# An antibody Fv against a pyridoxamine 5'-phosphate oxidase domain

The starting design is an antibody Fv that lays its heavy CDR-H3 loop along a strand of the target and against a helix, while light CDR-L2 offers acidic side chains to a pair of lysines. The target is a bacterial pyridoxamine 5'-phosphate oxidase N-terminal domain-containing protein.

Target sequence: MNEIYDFLKNAGTFYLATVNGNEPEVRPFGAVAVFEGKLYIVTNNKKEVYKQMKENHTIAISGMSKGKWIRVKGQVEEDTRREARVAMMEENTVSLSKMYTVDDNLMTVFKFVNGSGTVYSFTEEPVTFLF

Starting design: VH: QVQLQQSGPRLVRPSQTLSLTCAISGDSVSAGNGIWSWIRQSPSRGLEWLGRTQYSPGWGDDYAVSVKSRITVNPDTSRNQFTLQLNSVTPEDTALYYCARGFIIDEGSGHVFAYWGQGTLVTVSS VL: QSALTQPASVSGSPGQSITISCTGTSSDIGLGDYVSWYQQHPDKAPKVLLYEVDDRPSGVSSRFSGSKSGNTASLTISGLQAEDQADYHCSSLASNGHVVFGGGTKLTVL

Predicted starting complex, target first:
């Protein structure tokens, strides 16, 4: 799991796919955190991606770093605890502190409750890590 | 604390190249979720986005149509800075130039300029 | 020749509410919800007030609110105060991925 976090952190920007009814949707994301041994992502509760993840917890992620790419798939759940939002803010203060506060009733975090990530390259065998 | 500190000449002659530098402290120019932009301001046109560079995946840039033939935005990871180069300037390029930083957090957030340099007033005249 | 049109100036008295409009084409502003507003005091860099139409960054008063309908976004300042006297700029992420700005609005507080 730390290998998935490290990859996404180093990629900086990654692409998060959700299910909307029977249709996939994908968009850029750029913040991750680890809290209580789980991988977290952040968005706000007004966005369609938030509504989609609340309706269908299945997501996928792809990203690139240093000539390699990752494919992540798994299930996420919103974590409504203040300390989870604090953990995300503390790891991503530079980007998040200008836009959110942990008590603004806007910032939301989701944790992976299961899943896997596979790192690919042109030169090495794929390596799979579990959540 | 993140700061963007600008430097560069305040007077440039017509037909020359305008070069400005934005030095970053408290963060890295190669941070993968960062978007690094130049924006200028004049009384006649207000704020005008000139272009950006971003790191992920690899360095990429995008420039406003009005300046695309004359502009380059260059990151310099060894000095933790990024630069503006605007070629063949005319008096119409006289403006207050800002560097600014946005972030990819989730969809759409990267176009929001959360950090700004102090501004550099550049006059283009003979 | 700004891509987005704002009134050149507005004024109001302390305690009043004022609204500043920002209008453009569907490709510049109408198709998305990526509108931001910036406040700029004299001799200072702009500072983000609102993003994504109506989201307030940390430290921004709830007196500032935003809305968007079709090709027009609006900034509303309620309970006007002397320190609100500044220039206000709208911006949008256009459909081609470029950032466009309005021409700016000078707010005078009487």
């Amino acid at each position: 799991m730390n290998e998935i976090y490290d990859f996404l952190k180093n990629a900086g920007t990654f692409y998060l796919a959700t299910v909307n009814g029977n249709e996939p949707e994908v968009r850029p994301f750029g913040a991750v955190a680890v809290f209580e041994g789980k991988l977290y992502i952040v968005t706000n509760n007004k966005k369609e991606v938030y509504k989609q993840m609340k309706e269908n917890h299945t997501i996928a992620i792809s990203g690139m770093s240093k000539g390699k790419w990752i494919r992540v798939k798994g299930q996420v759940e919103e974590d409504t605890r203040r300390e989870a939002r604090v953990a995300m803010m503390e790891e991503n203060t530079v980007s998040l502190s200008k836009m959110y506060t942990v008590d603004d009733n806007l910032m939301t975090v989701f944790k992976f409750v299961n899943g896997s990530g596979t790192v690919y390259s042109f030169t090495e065998e794929p390596v799979t890590f579990l959540f | 604390q993140v700061q963007l500190q600008q430097s560069g000449p305040r007077l440039v002659r017509p037909s020359q190249t305008l070069s400005l530098t934005c030095a970053i402290s408290g963060d890295s120019v190669s941070a993968g979720n960062g978007i690094w932009s130049w924006i200028r301001q004049s009384p006649s046109r207000g704020l005008e986005w000139l272009g950006r560079t971003q790191y992920s995946p690899g360095w990429g840039d995008d420039y406003a149509v009005s300046v695309k033939s004359r502009i380059t935005v260059n990151p310099d990871t060894s000095r933790n800075q990024f630069t503006l180069q605007l070629n063949s300037v005319t008096p119409e390029d006289t403006a207050l130039y800002y560097c600014a930083r946005g972030f990819i957090i989730d969809e759409g957030s990267g176009h929001v300029f959360a950090y700004w340099g102090q501004g550099t007033l550049v006059t283009v005249s003979s | 020749q700004s891509a987005l049109t704002q009134p050149a100036s507005v004024s109001g008295s302390p305690g009043q509410s004022i609204t500043i409009s920002c209008t453009g084409t569907s490709s510049d502003i109408g198709l998305g919800d990526y509108v931001s507003w910036y406040q700029q005091h004299p001799d200072k860099a702009p500072k983000v007030l609102l993003y994504e139409v109506d989201d307030r960054p940390s430290g921004v008063s709830s007196r500032f609110s935003g809305s968007k309908s079709g090709n027009t976004a609006s900034l509303t300042i309620s309970g006007l105060q002397a320190e609100d006297q500044a220039d206000y700029h709208c911006s949008s992420l256009a459909s081609n991925g470029h950032v466009v700005f309005g021409g700016g609005t000078k707010l005078t507080v009487l």

All structures and effects on binding described here are computed predictions, not measurements. Residues are numbered sequentially along each chain, not by an antibody scheme. Each step mutates the parent, the best design so far, and only improvements are carried forward.

## Heavy CDR-H3 along the target strand

Heavy I104 rests against target P28, F29 and G30. With I to V at position 104, would the design lose grip on the target?

No, its predicted grip stays about the same. Valine keeps P28 and F29 but no longer reaches G30, which suggests that isoleucine's extra carbon adds little.

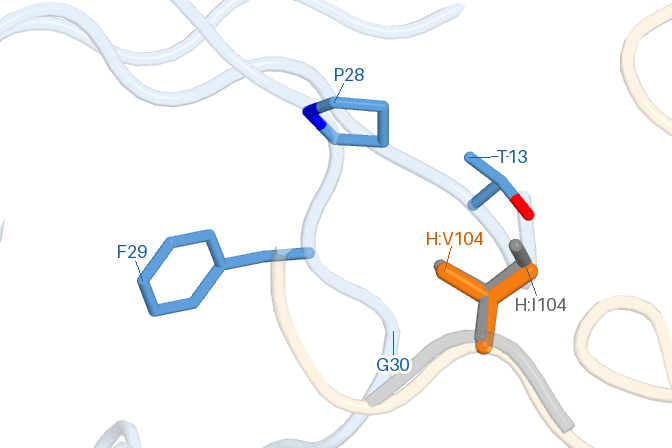
Heavy I to V at position 104, with the old side chain gray, the new one orange, and target T13, P28, F29 and G30 blue. Dashes in these pictures mark polar contacts in a single prediction; the discussion ignores those that don't recur across predictions.

Heavy E107 lies against target R27, and its backbone hydrogen-bonds to P28 and K47. In what direction, if any, would E to M at position 107 move binding?

Downward, in the prediction. Methionine keeps those contacts, while elsewhere some form and heavy Y115 stops packing against target V94. The contacts give no clear cause, though an acid may better suit the positive charges of target R27 and K47.

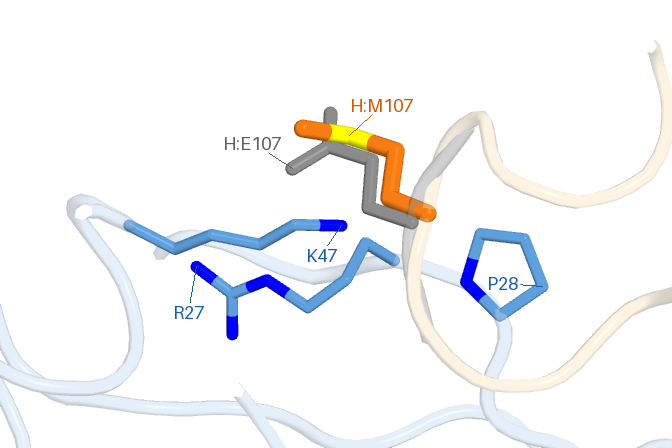
Heavy E to M at position 107, beside target R27, P28 and K47.

## Heavy CDR-H3 and the surrounding loops

Heavy I104 meets the target strand, heavy Y115 meets V94 and K98, light D54 pairs with K46, and light R56 grazes M99. Are heavy I to P at position 104 and Y to I at 115, with light D to A at 54 and R to Q at 56, expected to enhance or reduce affinity?

They are expected to reduce it greatly. The complex cannot be placed reliably, so there are no new contacts to read, and no single mutation can be blamed.

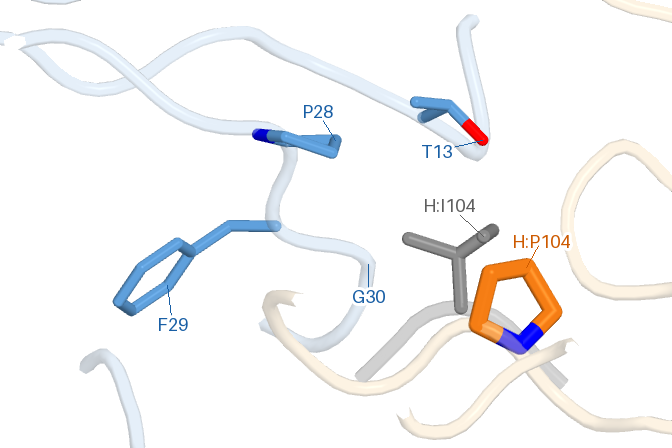
Heavy I to P at position 104, with target T13, P28, F29 and G30.

Heavy P57 touches target M64, heavy F103 covers V94 and S95, heavy A114 meets K98, and light E52 forms a salt bridge with K47. With heavy P to W at position 57, F to N at 103 and A to K at 114, plus light E to T at 52, would the design lose grip?

Yes, its predicted grip loosens sharply, and its position on the target becomes uncertain. Losing an aromatic ring and an acid, or placing lysine beside lysine, could contribute, but these effects are not separated.

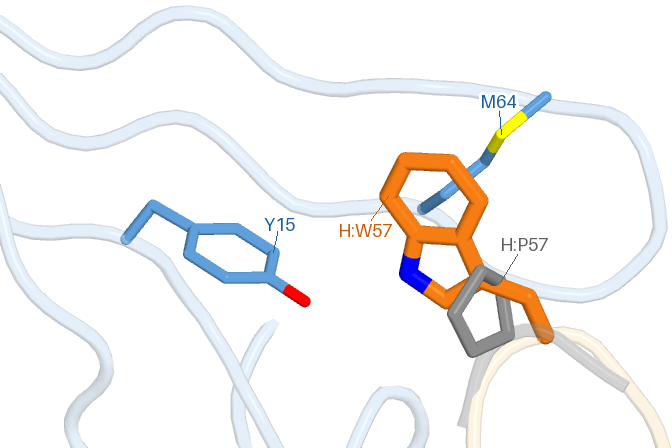
Heavy P to W at position 57, near target Y15 and M64.

Heavy Y115 hydrogen-bonds to the backbone of target V94 and leans on V94 and K98. Which way, if any, would Y to S at position 115 move binding?

Predicted binding moves downward. Serine only brushes K98, and is probably too short to replace either the ring's packing or the hydrogen bond at its tip.

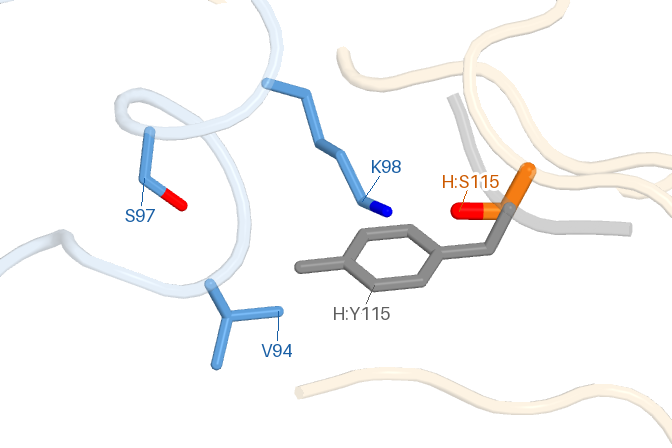
Heavy Y to S at position 115, with target V94, S97 and K98.

## Light CDR-L2, heavy CDR-H2 and the target helix

Light D55 forms a salt bridge with target K46, hydrogen-bonds to N44 and touches L106. Is D to N at position 55 expected to be affinity-enhancing or affinity-reducing?

It is expected to be enhancing, and this variant becomes the parent. Asparagine hydrogen-bonds to K46 and keeps L106. Light E52 takes over the bond to target N44, while light S58 loses its bond to target S97. With light E52 and D54 nearby, a neutral amide may ease the crowding of negative charge.

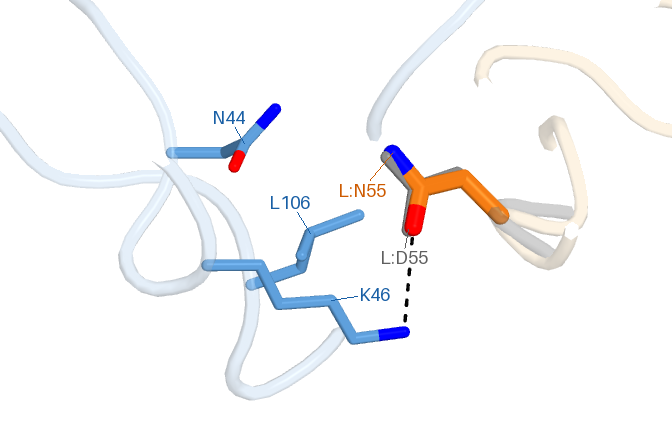
Light D to N at position 55, among target N44, K46 and L106.

Heavy P57 sits against target M64. If P to G at position 57 were made, would the grip loosen?

No, the modelled grip is about the same, and the parent stays. Glycine only skims target A11, M64 and S65, so the proline contact seems dispensable.

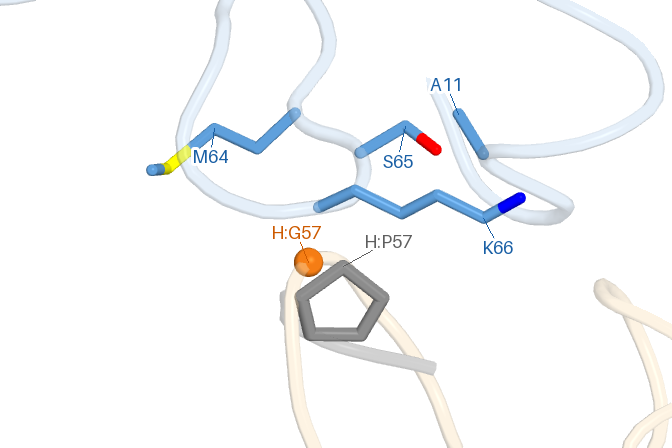
Heavy P to G at position 57, near target A11, M64, S65 and K66.

Heavy I104 now touches target T13 and F29, and heavy Y115 holds V94 and K98. Light Y51, in the framework, packs and hydrogen-bonds with target M99, while light S58 grazes the stretch from S97 to T101. In what direction, if any, would heavy I to Y at position 104 and Y to T at 115, with light Y to E at 51 and S to R at 58, move binding?

Steeply downward, by prediction, with no dependable arrangement of the complex. Removing both tyrosines from the target helix is a plausible cause, but the other mutations may matter too.

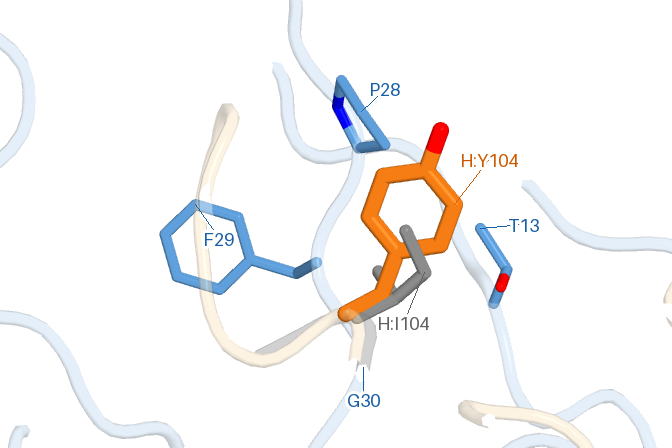
Heavy I to Y at position 104, with target T13, P28, F29 and G30.

Heavy A114, in CDR-H3, touches target K98. Is A to L at position 114 expected to enhance or reduce affinity?

It is expected to enhance it, and leucine joins the parent. It reaches both K98 and M99, as heavy V112 gives up M99 and heavy I105 gains target A31. The longer nonpolar side chain probably covers the methionine and the lysine's hydrocarbon stem more fully.

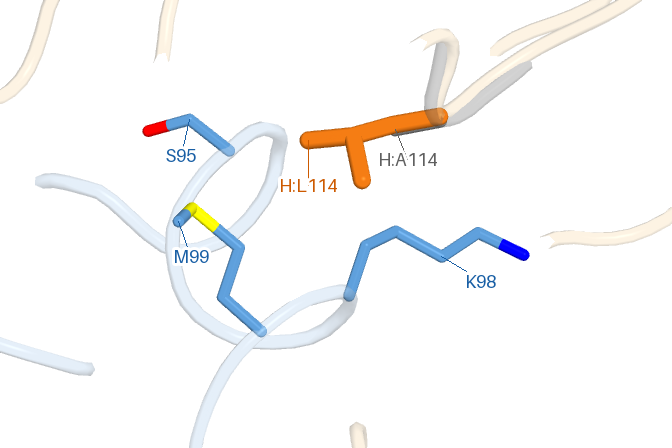
Heavy A to L at position 114, beside target S95, K98 and M99.

Heavy P57 still rests on target M64. Would P to G at position 57 cost this new parent any grip?

No, the predicted grip again holds about level, and proline stays. Glycine makes only glancing contacts around target A11 and M64, again suggesting that little depends on the ring.

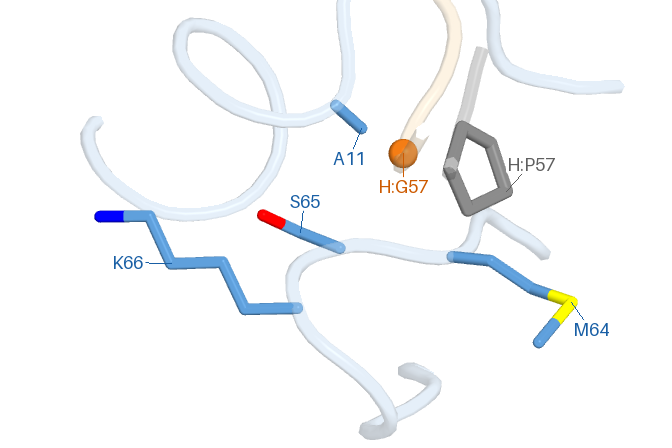
Heavy P to G at position 57, with target A11, M64, S65 and K66.

Light N55 hydrogen-bonds to target K46 and touches L106. Which way, if any, would N to D at position 55 move binding?

Computed binding moves downward. The salt bridge to K46 returns, but the L106 contact goes, as does the bond from light E52 to target N44. A salt bridge is apparently worth less here than the arrangement the amide allows.

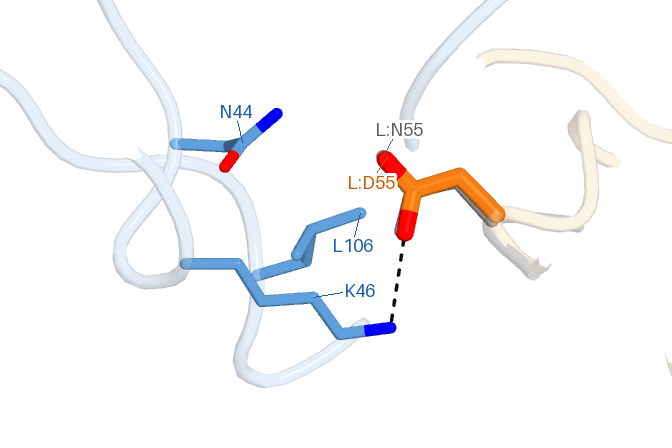
Light N to D at position 55, among target N44, K46 and L106.

## The interface rim and the base of heavy CDR-H3

Heavy L114 covers target K98 and M99, light D54 and N55 both engage target K46, and light G97 in CDR-L3 makes no lasting contact. Is heavy L to A at position 114, with light D to E at 54, N to D at 55 and G to F at 97, expected to be enhancing or reducing?

It is expected to reduce affinity greatly. Heavy A114 loses M99, light E54 hardly reaches K46, light D55 pairs with K46 but leaves L106, and light F97 finds no steady partner. Undoing both earlier gains probably explains much of the drop, though each mutation's share is unknown.

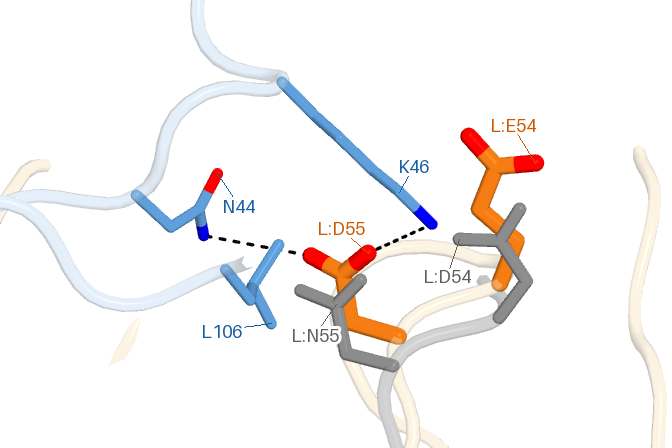
Light N to D at position 55 and D to E at position 54, with target N44, K46 and L106.

Heavy P57 touches target M64, whereas heavy A31 in CDR-H1, heavy V112 and light H98 have no consistent target contact. With heavy A to V at position 31, P to G at 57 and V to I at 112, plus light H to Q at 98, would the design lose grip?

No, its predicted grip tightens, and all four mutations enter the parent. Heavy V31 grazes target N10, heavy G57 skims A11 and M64, heavy I112 brushes M99, and light Q98 stays unengaged. Heavy S56 gains a hydrogen bond to target Y15, and light S58 regains the backbone of target S97. Glycine may free its neighbouring serine, but it made little difference alone, so the credit belongs to the combination.

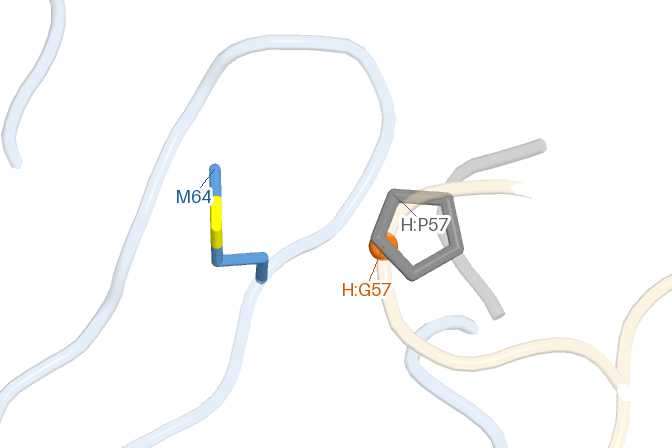
Heavy P to G at position 57, beside target M64.

Heavy Y115 still lies against target V94 and K98 and bonds to the V94 backbone. In what direction, if any, would Y to N at position 115 move binding?

Downward, as modelled. Asparagine scarcely reaches K98, and heavy V2 and D27 also lose target V94. As with serine, a small polar side chain seems unable to stand in for the ring.

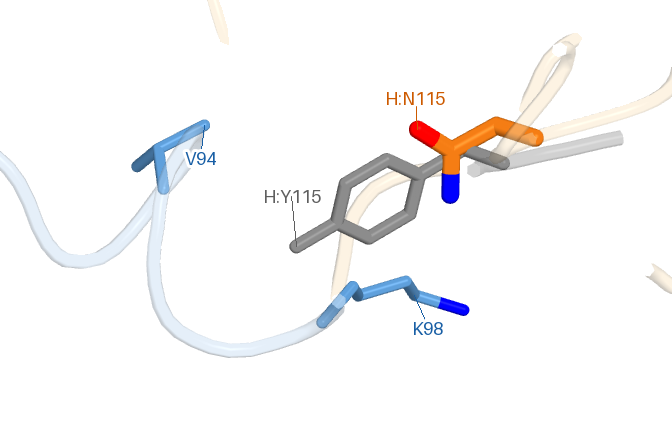
Heavy Y to N at position 115, with target V94 and K98.

Heavy L114 spans target K98 and M99. Is L to D at position 114 expected to enhance or reduce affinity?

A large reduction is expected. Aspartate keeps K98 and adds a backbone hydrogen bond with it, but loses M99, and heavy F103 comes off target V94. New hydrogen bonds elsewhere do not compensate. Since leucine also beats alanine, this site seems to reward nonpolar bulk despite the nearby lysine.

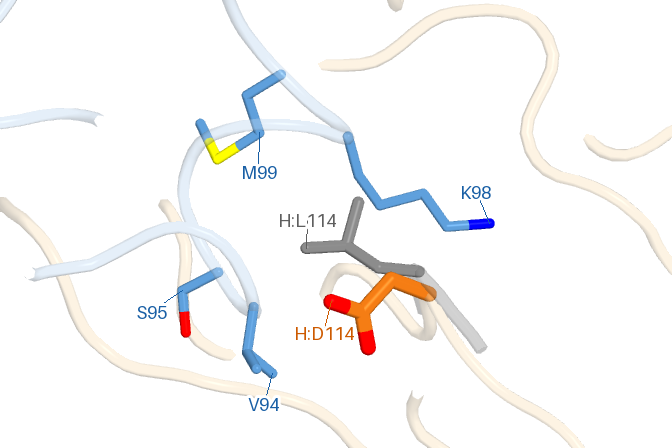
Heavy L to D at position 114, with target V94, S95, K98 and M99.

Light S95, in CDR-L3, has no stable contact with the target. Would S to R at position 95 loosen the grip?

No, the predicted grip stays about the same, probably because arginine finds no steady partner either. The parent is kept.

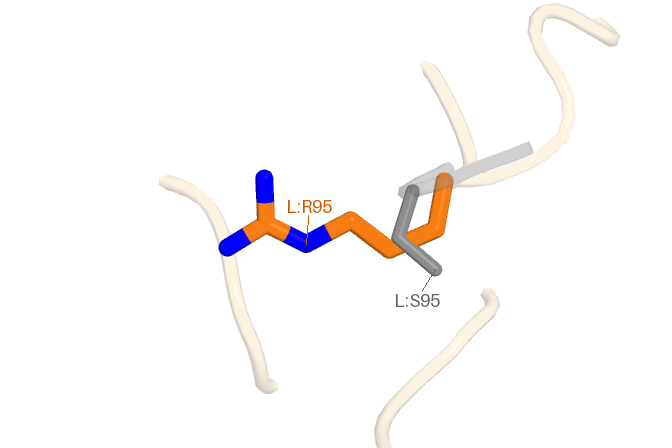
Light S to R at position 95, with no target residue close enough to draw.

## The whole interface

The best design is predicted to bind far better than the start. It carries heavy A to V at position 31, P to G at 57, V to I at 112 and A to L at 114, with light D to N at 55 and H to Q at 98.

Final design: VH: QVQLQQSGPRLVRPSQTLSLTCAISGDSVSVGNGIWSWIRQSPSRGLEWLGRTQYSGGWGDDYAVSVKSRITVNPDTSRNQFTLQLNSVTPEDTALYYCARGFIIDEGSGHIFLYWGQGTLVTVSS VL: QSALTQPASVSGSPGQSITISCTGTSSDIGLGDYVSWYQQHPDKAPKVLLYEVDNRPSGVSSRFSGSKSGNTASLTISGLQAEDQADYHCSSLASNGQVVFGGGTKLTVL

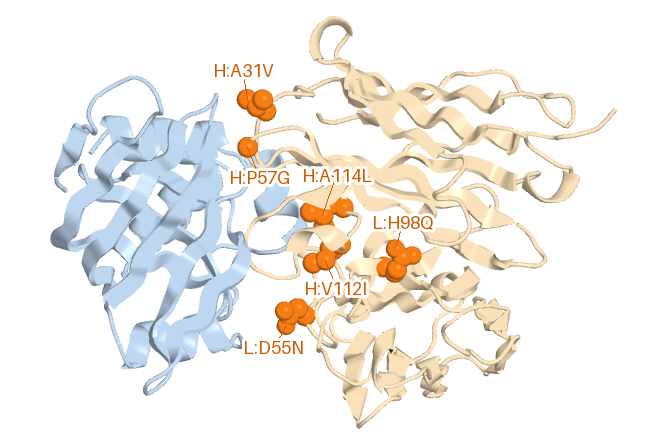
The whole final complex, with the target pale blue, the binder pale orange, and side chains that differ from the start as orange spheres.

The predictions favor a heavy CDR-H3 whose I105 and E107 pair backbone to backbone with target G30 and P28, while heavy D106 engages target T43 and K47. Glutamate is preferred to methionine at heavy 107, and either isoleucine or valine serves at heavy 104.

Against the target helix, they favor leucine at heavy 114 and tyrosine at heavy 115. Heavy F103 and light Y51 add aromatic contacts there, though neither is mutated alone. Around target N44, K46 and K47, the favored arrangement is acidic light E52 and D54 beside a neutral amide at light 55.

Heavy 57 tolerates glycine, and light 95 tolerates arginine. The predictions argue against an acid at heavy 114 or light 55, a small polar residue at heavy 115, and replacing several established contacts at once.